# A nanobody against the helical face of a TraR/DksA family regulator

The nanobody covers a helical surface on a TraR/DksA family transcriptional regulator from the Patescibacteria group. One stretch of this surface is rich in acidic side chains, another presents lysines and a glutamine, and each contributes a little hydrophobic area.

Target sequence: MAIPKDKLAELKETLLQEKERIQKNIKVLSKNMDFGDSPGMNNEEADESEETANELATIETLKDRVDNIDSALEKMAAGTYGVCDNCKGDIELELLEANPESAVCKKCKD

Starting nanobody: QVQLVESGGGLVQAEGSLRLSCLVSGDIFDSNSMGWYRQAPGKQREFVARINHRGGLEYADSVRGRFTISKDNSKKTLYLQMGSLQPEDTAVYYCRLLYYDDYWGQGTQVTVSS

Backbone model:
Amino acid sequence: MAIPKDKLAELKETLLQEKERIQKNIKVLSKNMDFGDSPGMNNEEADESEETANELATIETLKDRVDNIDSALEKMAAGTYGVCDNCKGDIELELLEANPESAVCKKCKD
Amino acid sequence: QVQLVESGGGLVQAEGSLRLSCLVSGDIFDSNSMGWYRQAPGKQREFVARINHRGGLEYADSVRGRFTISKDNSKKTLYLQMGSLQPEDTAVYYCRLLYYDDYWGQGTQVTVSS
Repeated sequence: MAIPKDKLAELKETLLQEKERIQKNIKVLSKNMDFGDSPGMNNEEADESEETANELATIETLKDRVDNIDSALEKMAAGTYGVCDNCKGDIELELLEANPESAVCKKCKD
Repeated sequence: QVQLVESGGGLVQAEGSLRLSCLVSGDIFDSNSMGWYRQAPGKQREFVARINHRGGLEYADSVRGRFTISKDNSKKTLYLQMGSLQPEDTAVYYCRLLYYDDYWGQGTQVTVSS
């Protein structure tokens, strides 16, 4: 099903805003980690190591989201947004409205 | 400050090959999503290829099977190997890094003659 032009513009704006928010978060989290210069470089302490691992995992998840958002935006520019990566059918509009970066339709996510 | 410097462009005959390089200054090379984009005269910039932060590869349909993206972490360099070049591949090619902000290079011209 074709996505209405005004809906597509709304989804694009949502993706751009979310991308900017996520990129700012990655920047902040990356600076807070201070690779190689923390007094906690005596780093055998379990609590500091666990918090560092949690922060790294959060950053990696945010990077996944940026990649997904960029792919969605590139598909919009190419005219292929809303096509399921798995089955090549249409992604449900309600799924795209809930999560504009979706790349797989509801049926294929099962 | 992060800088991206593309090189390797030039004039090549159809069906020829080129390898583009992008040298990344700064210490964020290893953990970024990186890619190549291109812009032909009078057209919008379009996606060509990307390596995501987990090493996954993505290609535009128009270049799949002909172009190969790769990187060399020790040299802080992203590559685009372009084969079976056609006149429609003529464009300025841009290197891009993604995560904190969008970082773009200044571009390198690729011209494919018939």

All structures and binding effects described here are inferred by computation, not observed in experiments. Numbering runs sequentially along each chain and follows no antibody scheme.

At the start, the binder's first two antigen-binding loops, CDR1 and CDR2, meet target Glu60, Lys63, Asp64 and Asp67. Binder Tyr37, Phe47 and Arg50 gather around target Glu74. The third loop, CDR3, spans from target Val66 and Asp70 to Lys19, Gln23, Ile26 and Lys27. Each design mutates the best binder so far, called the template, and is judged against it.

## CDR2 and the CDR3 position facing target Val66 and Asp70

Design 1 is N52G+L98T. Binder Asn52 only grazes target Asp67, while Leu98 rests against target Val66 and Asp70. Predicted affinity is higher, and this design becomes the template. Gly52 stays marginal, and Thr98 lightly brushes target Gln23, Val66 and Asp70. Hydrogen bonds appear from binder Asn32 to target Lys63 and from the binder's His53 backbone to target Asp67, although binder Asp101 loses its salt bridge to target Lys27. Smaller residues may let the loops settle better, but neither mutation can be credited alone.

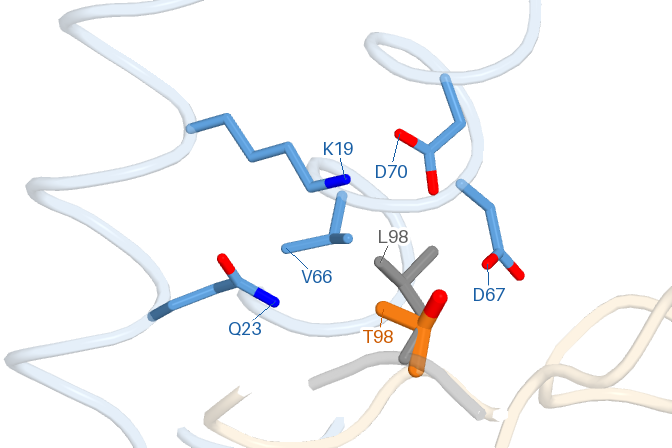
L98T is shown with the old side chain in gray, the new one in orange, and target Lys19, Gln23, Val66, Asp67 and Asp70 in blue. Each close-up shows one of several predicted models, with close polar atoms joined by dashes; the description keeps to bonds found in a majority of the models.

Design 2, H53Y+E58D, changes two CDR2 residues. His53 lies against target Glu60, Lys63 and Asp64 and hydrogen-bonds to both acids, while Glu58 bonds to target Ser71 near the like-charged Glu74. The pair is predicted to weaken binding. Tyr53 retains target Glu60 and Lys63 but loses Asp64, and Asp58 gives up target Ser71 without escaping Glu74. The compact histidine probably fits between the two acids better, and aspartate may be too short to reach the serine.

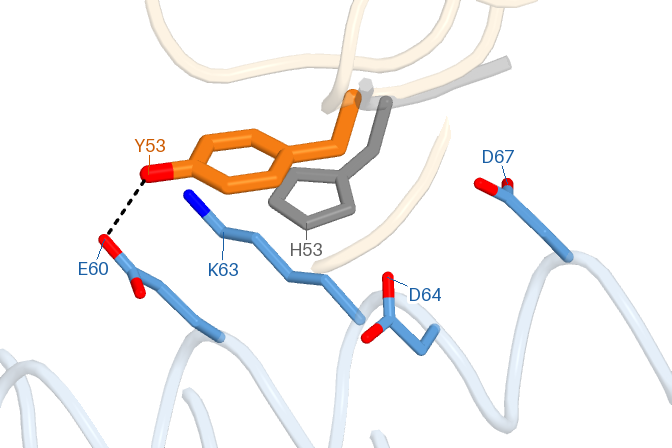
H53Y is shown with target Glu60, Lys63, Asp64 and Asp67.

Design 3, G52N+T98K, restores asparagine beside target Asp67 and replaces the threonine that skims target Gln23, Val66 and Asp70. The calculation disfavors it. Lys98 forms salt bridges with target Asp67 and Asp70, and binder Tyr99 gains contacts, but binder Asn32, Ser33 and His53 each lose a hydrogen bond. Complementary charge apparently does not repay the disturbance in the other loops, to which either mutation could contribute.

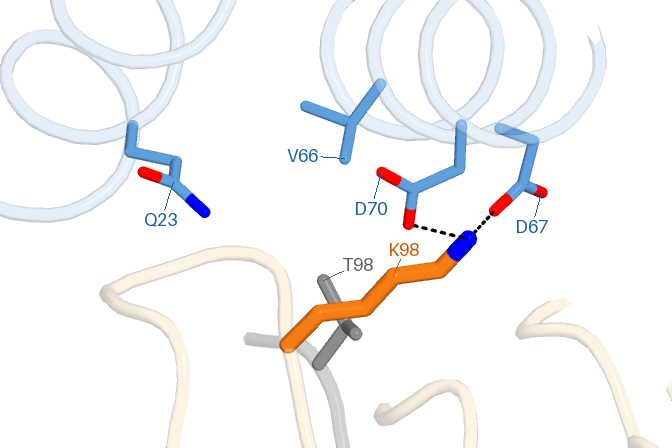
T98K is shown with target Gln23, Val66, Asp67 and Asp70.

## CDR1 at target Lys63, and the middle of CDR3

In design 4, N32D+T98Y, the binder exchanges an asparagine that hydrogen-bonds to target Lys63 and the lightly engaged Thr98. Predicted affinity is much lower. Asp32 makes a salt bridge with target Lys63, and Tyr98 lies on target Asp70 and bonds to Glu74. However, hydrogen bonds disappear between binder His53 and the target's Glu60 backbone, and between binder Asp102 and target Gln23. The ring may be too bulky here, and extra negative charge may suit this acidic face poorly.

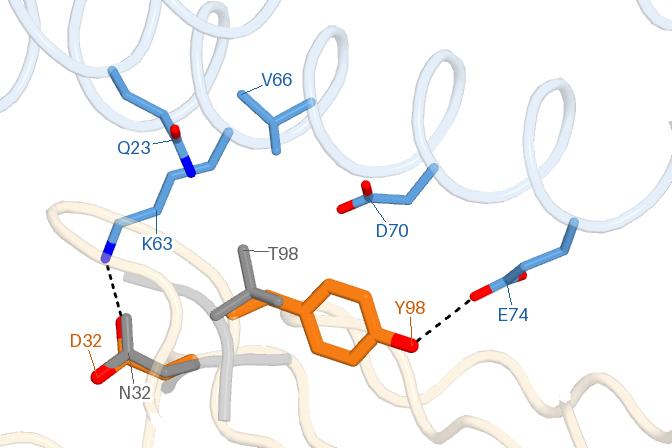
T98Y and N32D are shown with target Gln23, Lys63, Val66, Asp70 and Glu74.

Design 5 is S31A+S33D. Binder Ser31 bonds through its backbone to target Lys63, and Ser33 hydrogen-bonds to target Asp67. The mutations are expected to reduce affinity sharply. Ala31 has no lasting contact, Asp33 pairs with target Lys63, and binder Asn32 and His53 both lose interactions. A likely cost is the replacement of a hydroxyl that can donate a hydrogen bond to target Asp67 with a carboxylate that repels it.

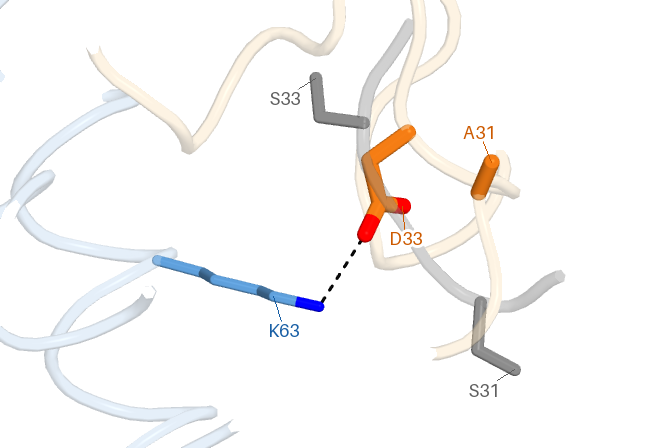
S33D and S31A are shown with target Lys63, with the old binder laid onto the new pose.

Design 6, T98H+Y100G, alters the small residue near target Val66 and the tyrosine that lies across target Ile26 and Lys27. It is predicted to impair binding. His98 hydrogen-bonds to target Gln23 and Asp70 and contacts Val66, but Gly100 hardly reaches the target, and binder Tyr37 no longer packs against target Glu74. Lost nonpolar contact at position 100 and added bulk at 98 are both plausible causes.

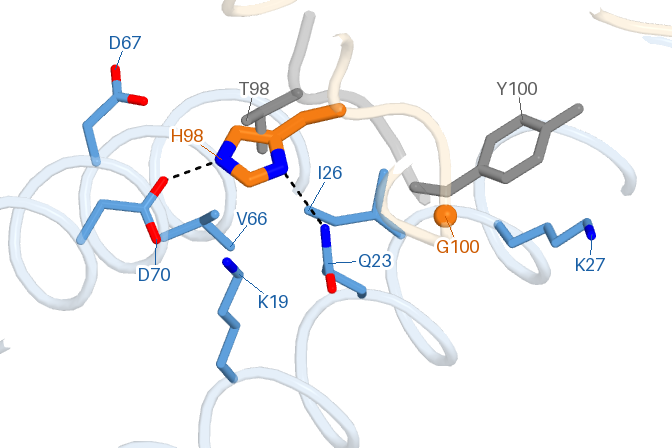
T98H and Y100G are shown with target Lys19, Gln23, Ile26, Lys27, Val66, Asp67 and Asp70.

Design 7 is G56N+Y99H. Binder Gly56 has no stable partner, while Tyr99 leans on target Lys63 and bonds through its backbone to target Gln23. Predicted affinity is essentially unchanged, and the template stays. Asn56 remains unengaged, and His99 keeps the backbone bond without the packing. Binder Asp101 regains target Lys27 as binder Asn32 loses target Lys63, so small gains and losses may cancel.

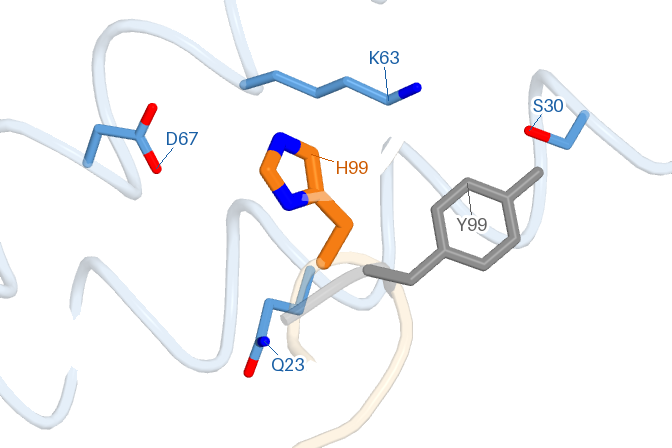
Y99H is shown with target Gln23, Ser30, Lys63 and Asp67.

## The charged contacts at target Asp64, Asp70, Lys19 and Lys27

Design 8, R54Y+R96K, replaces two binder arginines. Arg54 lies against target Asp64 and forms a salt bridge with it, while Arg96 pairs with target Asp70 close to the like-charged Lys19. The calculation strongly disfavors this design. It yields no reliable binding pose, so new contacts cannot be assigned. Tyrosine removes a charge and lysine lacks arginine's broad hydrogen-bonding group, either of which could matter.

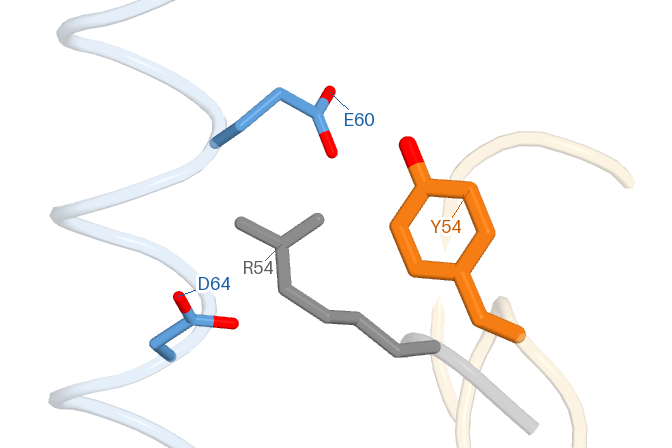
R54Y is shown with target Glu60 and Asp64, with the variant laid onto the earlier design's pose.

Design 9 is G52Y+D102S. Binder Gly52 sits at the edge of target Asp67, and Asp102 makes a salt bridge to target Lys19 and a hydrogen bond to Gln23. The pair is predicted to weaken binding greatly. Tyr52 presses on target Asp67, Ser102 holds neither former partner, and the pose shifts, with binder Asn32 and His53 losing hydrogen bonds. Crowding in CDR2 and the loss of a CDR3 anchor may both contribute.

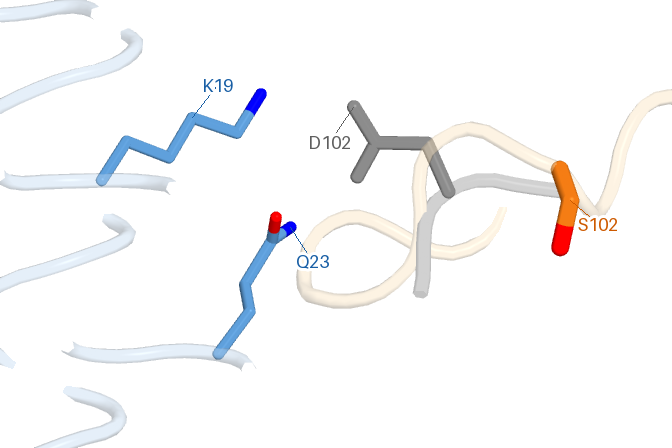
D102S is shown with target Lys19 and Gln23.

Design 10, R54D+Y100T, reverses the charge facing target Asp64 and shortens the side chain covering target Ile26 and Lys27. Predicted affinity is lower. Asp54 makes no persistent contact, and Thr100 keeps only target Lys27. Binder Thr98 and Tyr99 gain hydrogen bonds while Asn32 and His53 lose some. The result is consistent with a lost salt bridge and poorer coverage of the target's isoleucine.

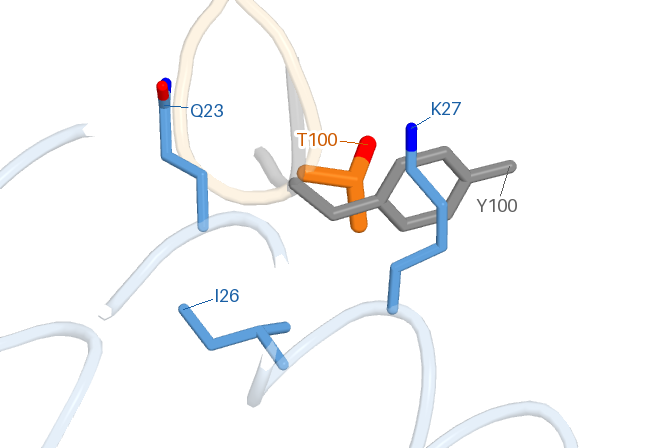
Y100T is shown with target Gln23, Ile26 and Lys27.

Design 11, R54T+Y99H, changes the same arginine at target Asp64 along with the tyrosine beside target Lys63. A large reduction in affinity is expected. Thr54 scarcely reaches target Asp64, and His99 retains its backbone bond to target Gln23. Because Y99H is tolerated in design 7, the loss of Arg54 is the likelier cause, though the contacts do not explain why the penalty exceeds that of design 10.

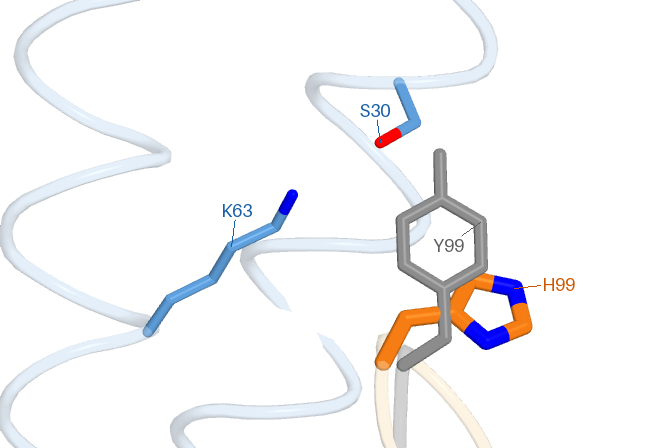
Y99H is shown with target Ser30 and Lys63.

Design 12 is S31Y+D101V. Binder Ser31 offers its backbone to target Lys63, and Asp101 has only slight contact with target Gln23 and Lys27 in this template. The mutations are predicted to impair binding severely. Tyr31 keeps the backbone bond and Val101 grazes target Gln23, while binder Asn32 and His53 each lose a hydrogen bond. These modest changes do not account for so large an effect, which may involve loop shape or the loss of negative charge near target Lys27.

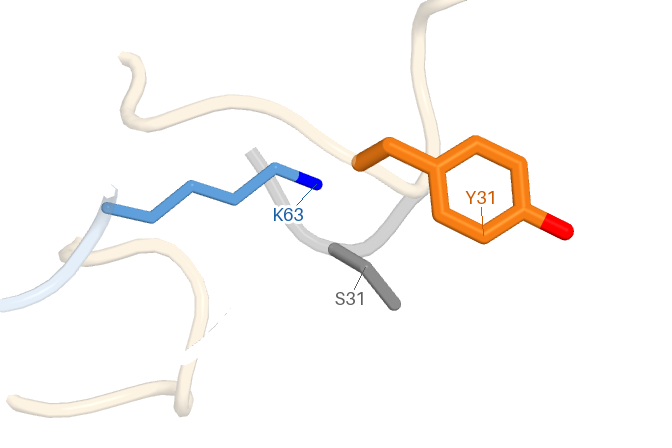
S31Y is shown with target Lys63.

## The surface around target Asp70 and Ser71

Design 13, E58Y+T98L, replaces the glutamate bonded to target Ser71 and returns leucine to the spot where threonine skims target Val66 and Asp70. It is disfavored by the calculation. Tyr58 only brushes target Ser71 and Glu74, while Leu98 packs against target Gln23 and Val66. Binder Arg50 and Asp101 gain salt bridges, but His53 loses hydrogen bonds and Tyr37 loses packing. As in design 3, local gains seem to come at the expense of the fit elsewhere.

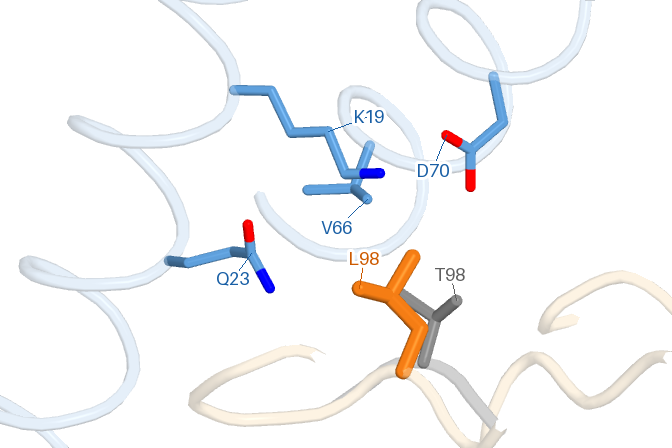
T98L is shown with target Lys19, Gln23, Val66 and Asp70.

Design 14, G56T+T98Y, combines a mutation at the unengaged Gly56 with one at Thr98, which lightly touches target Gln23, Val66 and Asp70. Predicted affinity is far lower. Thr56 finds no partner, and Tyr98 rests on target Asp70. Together with design 4, this suggests that position 98 accommodates tyrosine poorly, although a branched residue at 56 could also strain CDR2.

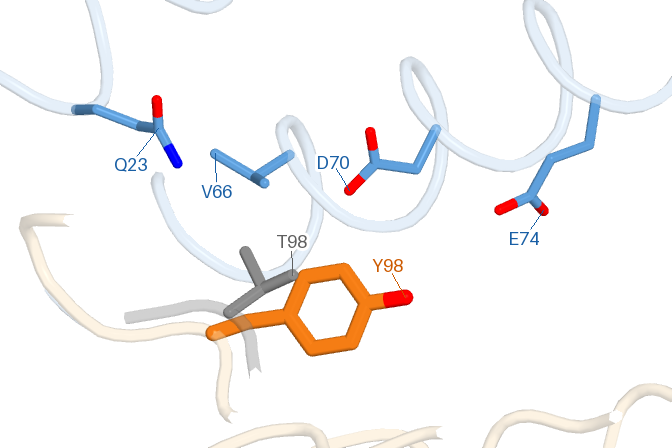
T98Y is shown with target Gln23, Val66, Asp70 and Glu74.

## The CDR1 backbone and the CDR3 side chains

Design 15 is S31G+M34L. Binder Ser31 bonds to target Lys63 through its backbone, and Met34 has no regular contact with the target. The pair is predicted to strengthen binding and is carried forward in the template. Gly31 keeps the backbone bond, and Leu34 stays out of contact. Binder Thr98 now bonds to target Gln23, and binder Tyr99 engages target Val66 and Asp67, while binder Asn32, Ser33 and His53 each lose a hydrogen bond. This exchange offers no clear explanation, and the benefit may lie in how CDR1 folds.

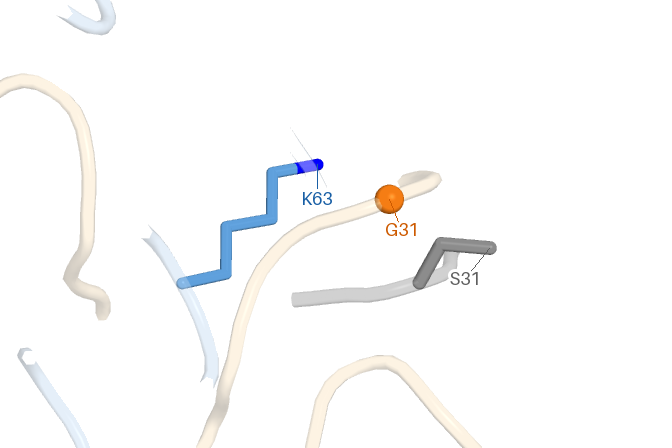
S31G is shown with target Lys63.

Design 16, G31P+R96F, alters the glycine bonded to target Lys63 and the arginine paired with target Asp70. It is expected to reduce affinity. Pro31 loses the backbone bond, and Phe96 merely grazes target Lys19. Binder Asp30 takes up target Lys63 but comes close to the like-charged Glu60. Proline probably reshapes the loop, and phenylalanine cannot replace the salt bridge.

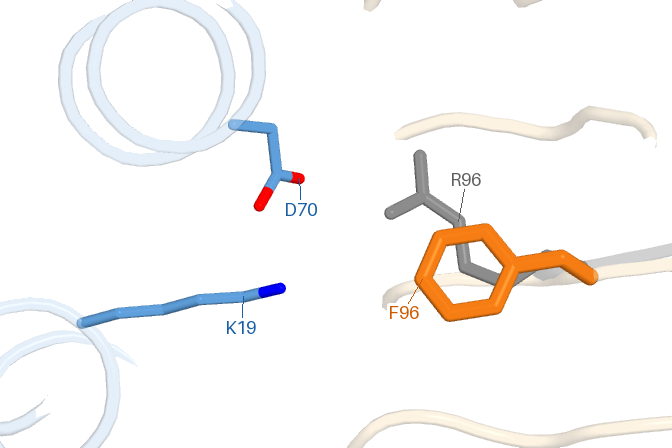
R96F is shown with target Lys19 and Asp70.

Design 17 is Y99K+D102V. In this template, binder Tyr99 lies against target Lys63, Val66 and Asp67, with hydrogen bonds to Asp67 and Gln23. Binder Asp102 holds target Lys19 and Gln23. Predicted affinity is much lower, and no dependable pose emerges. Adding a lysine and removing an acid makes CDR3 more positive near the target's lysines, which is a plausible but unconfirmed cause.

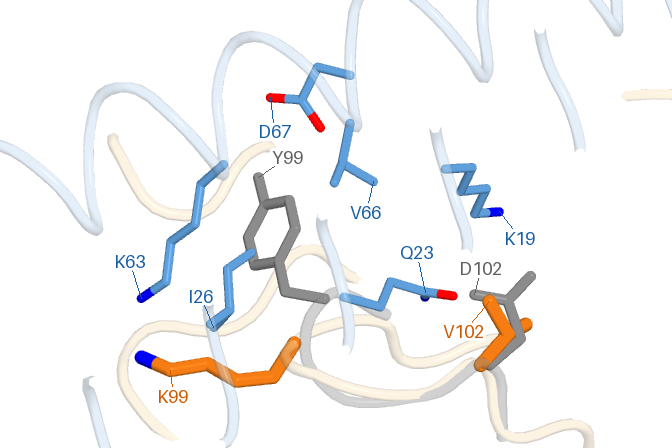
Y99K and D102V are shown with target Lys19, Gln23, Ile26, Lys63, Val66 and Asp67, with the variant laid onto the earlier design's pose.

Design 18 is I28L+Y100M. Binder Ile28 has no sustained target contact, while Tyr100 now rests on target Lys27 and Ser30 and hydrogen-bonds to the serine. The mutations are predicted to improve binding, and both are kept. Leu28 remains out of contact, and Met100 covers target Ile26 and Lys27. Binder Asn32 and Ser33 recover their hydrogen bonds, while Thr98 and Tyr99 give up contacts gained in design 15. Flexible methionine may fit the isoleucine and the lysine's aliphatic stem better than a rigid ring does, though Leu28 could also help by adjusting CDR1.

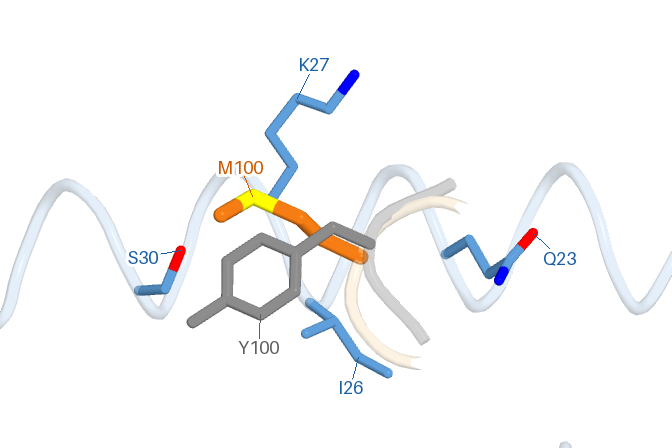
Y100M is shown with target Gln23, Ile26, Lys27 and Ser30.

## The whole interface

Design 18 is the best overall. It carries I28L+S31G+M34L+N52G+L98T+Y100M, its modelled interface is confident, and its predicted affinity is far higher than that of the starting nanobody.

Final nanobody: QVQLVESGGGLVQAEGSLRLSCLVSGDLFDGNSLGWYRQAPGKQREFVARIGHRGGLEYADSVRGRFTISKDNSKKTLYLQMGSLQPEDTAVYYCRLTYMDDYWGQGTQVTVSS

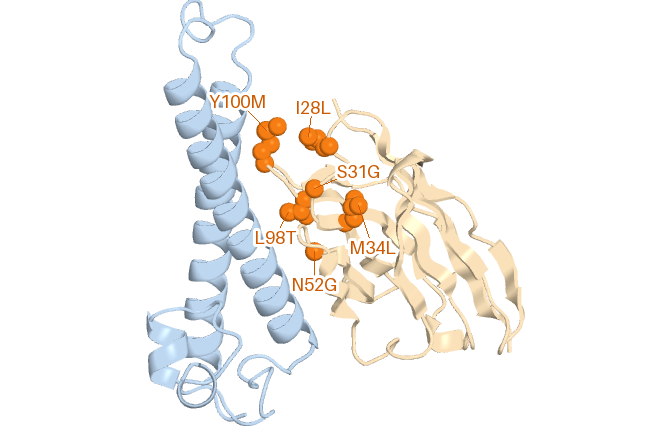
The final complex is shown with the target in pale blue, the binder in pale orange, and side chains that differ from the start as orange spheres.

Because the mutations come in pairs, preferences at single positions remain inferences. Along the acidic stretch, the predictions favor binder His53 between target Glu60 and Asp64, arginines at 54 and 96 for target Asp64 and Asp70, and a small hydrogen-bond donor at 33 for target Asp67. They also favor keeping binder Glu58 within reach of target Ser71. Binder Tyr37, Phe47 and Arg50 surround target Glu74, but alternatives there are untested.

On the other stretch, the calculation favors an acid at binder position 102 for target Lys19 and Gln23, and a sizeable nonpolar side chain such as methionine at 100 for target Ile26 and Lys27. Binder Asp101 can also pair with that Lys27. Binder position 99 bonds to target Gln23 through its backbone and appears to accept histidine as well as tyrosine.

Around these anchors, the predictions favor small residues: glycine at 31 and 52, and threonine at 98. They disfavor designs that add bulk at those positions, put acids at 32 or 33, or remove the charges at 54, 96 or 102. A new salt bridge is not in itself a sign of higher predicted affinity, particularly when it comes with lost hydrogen bonds in the neighboring loops.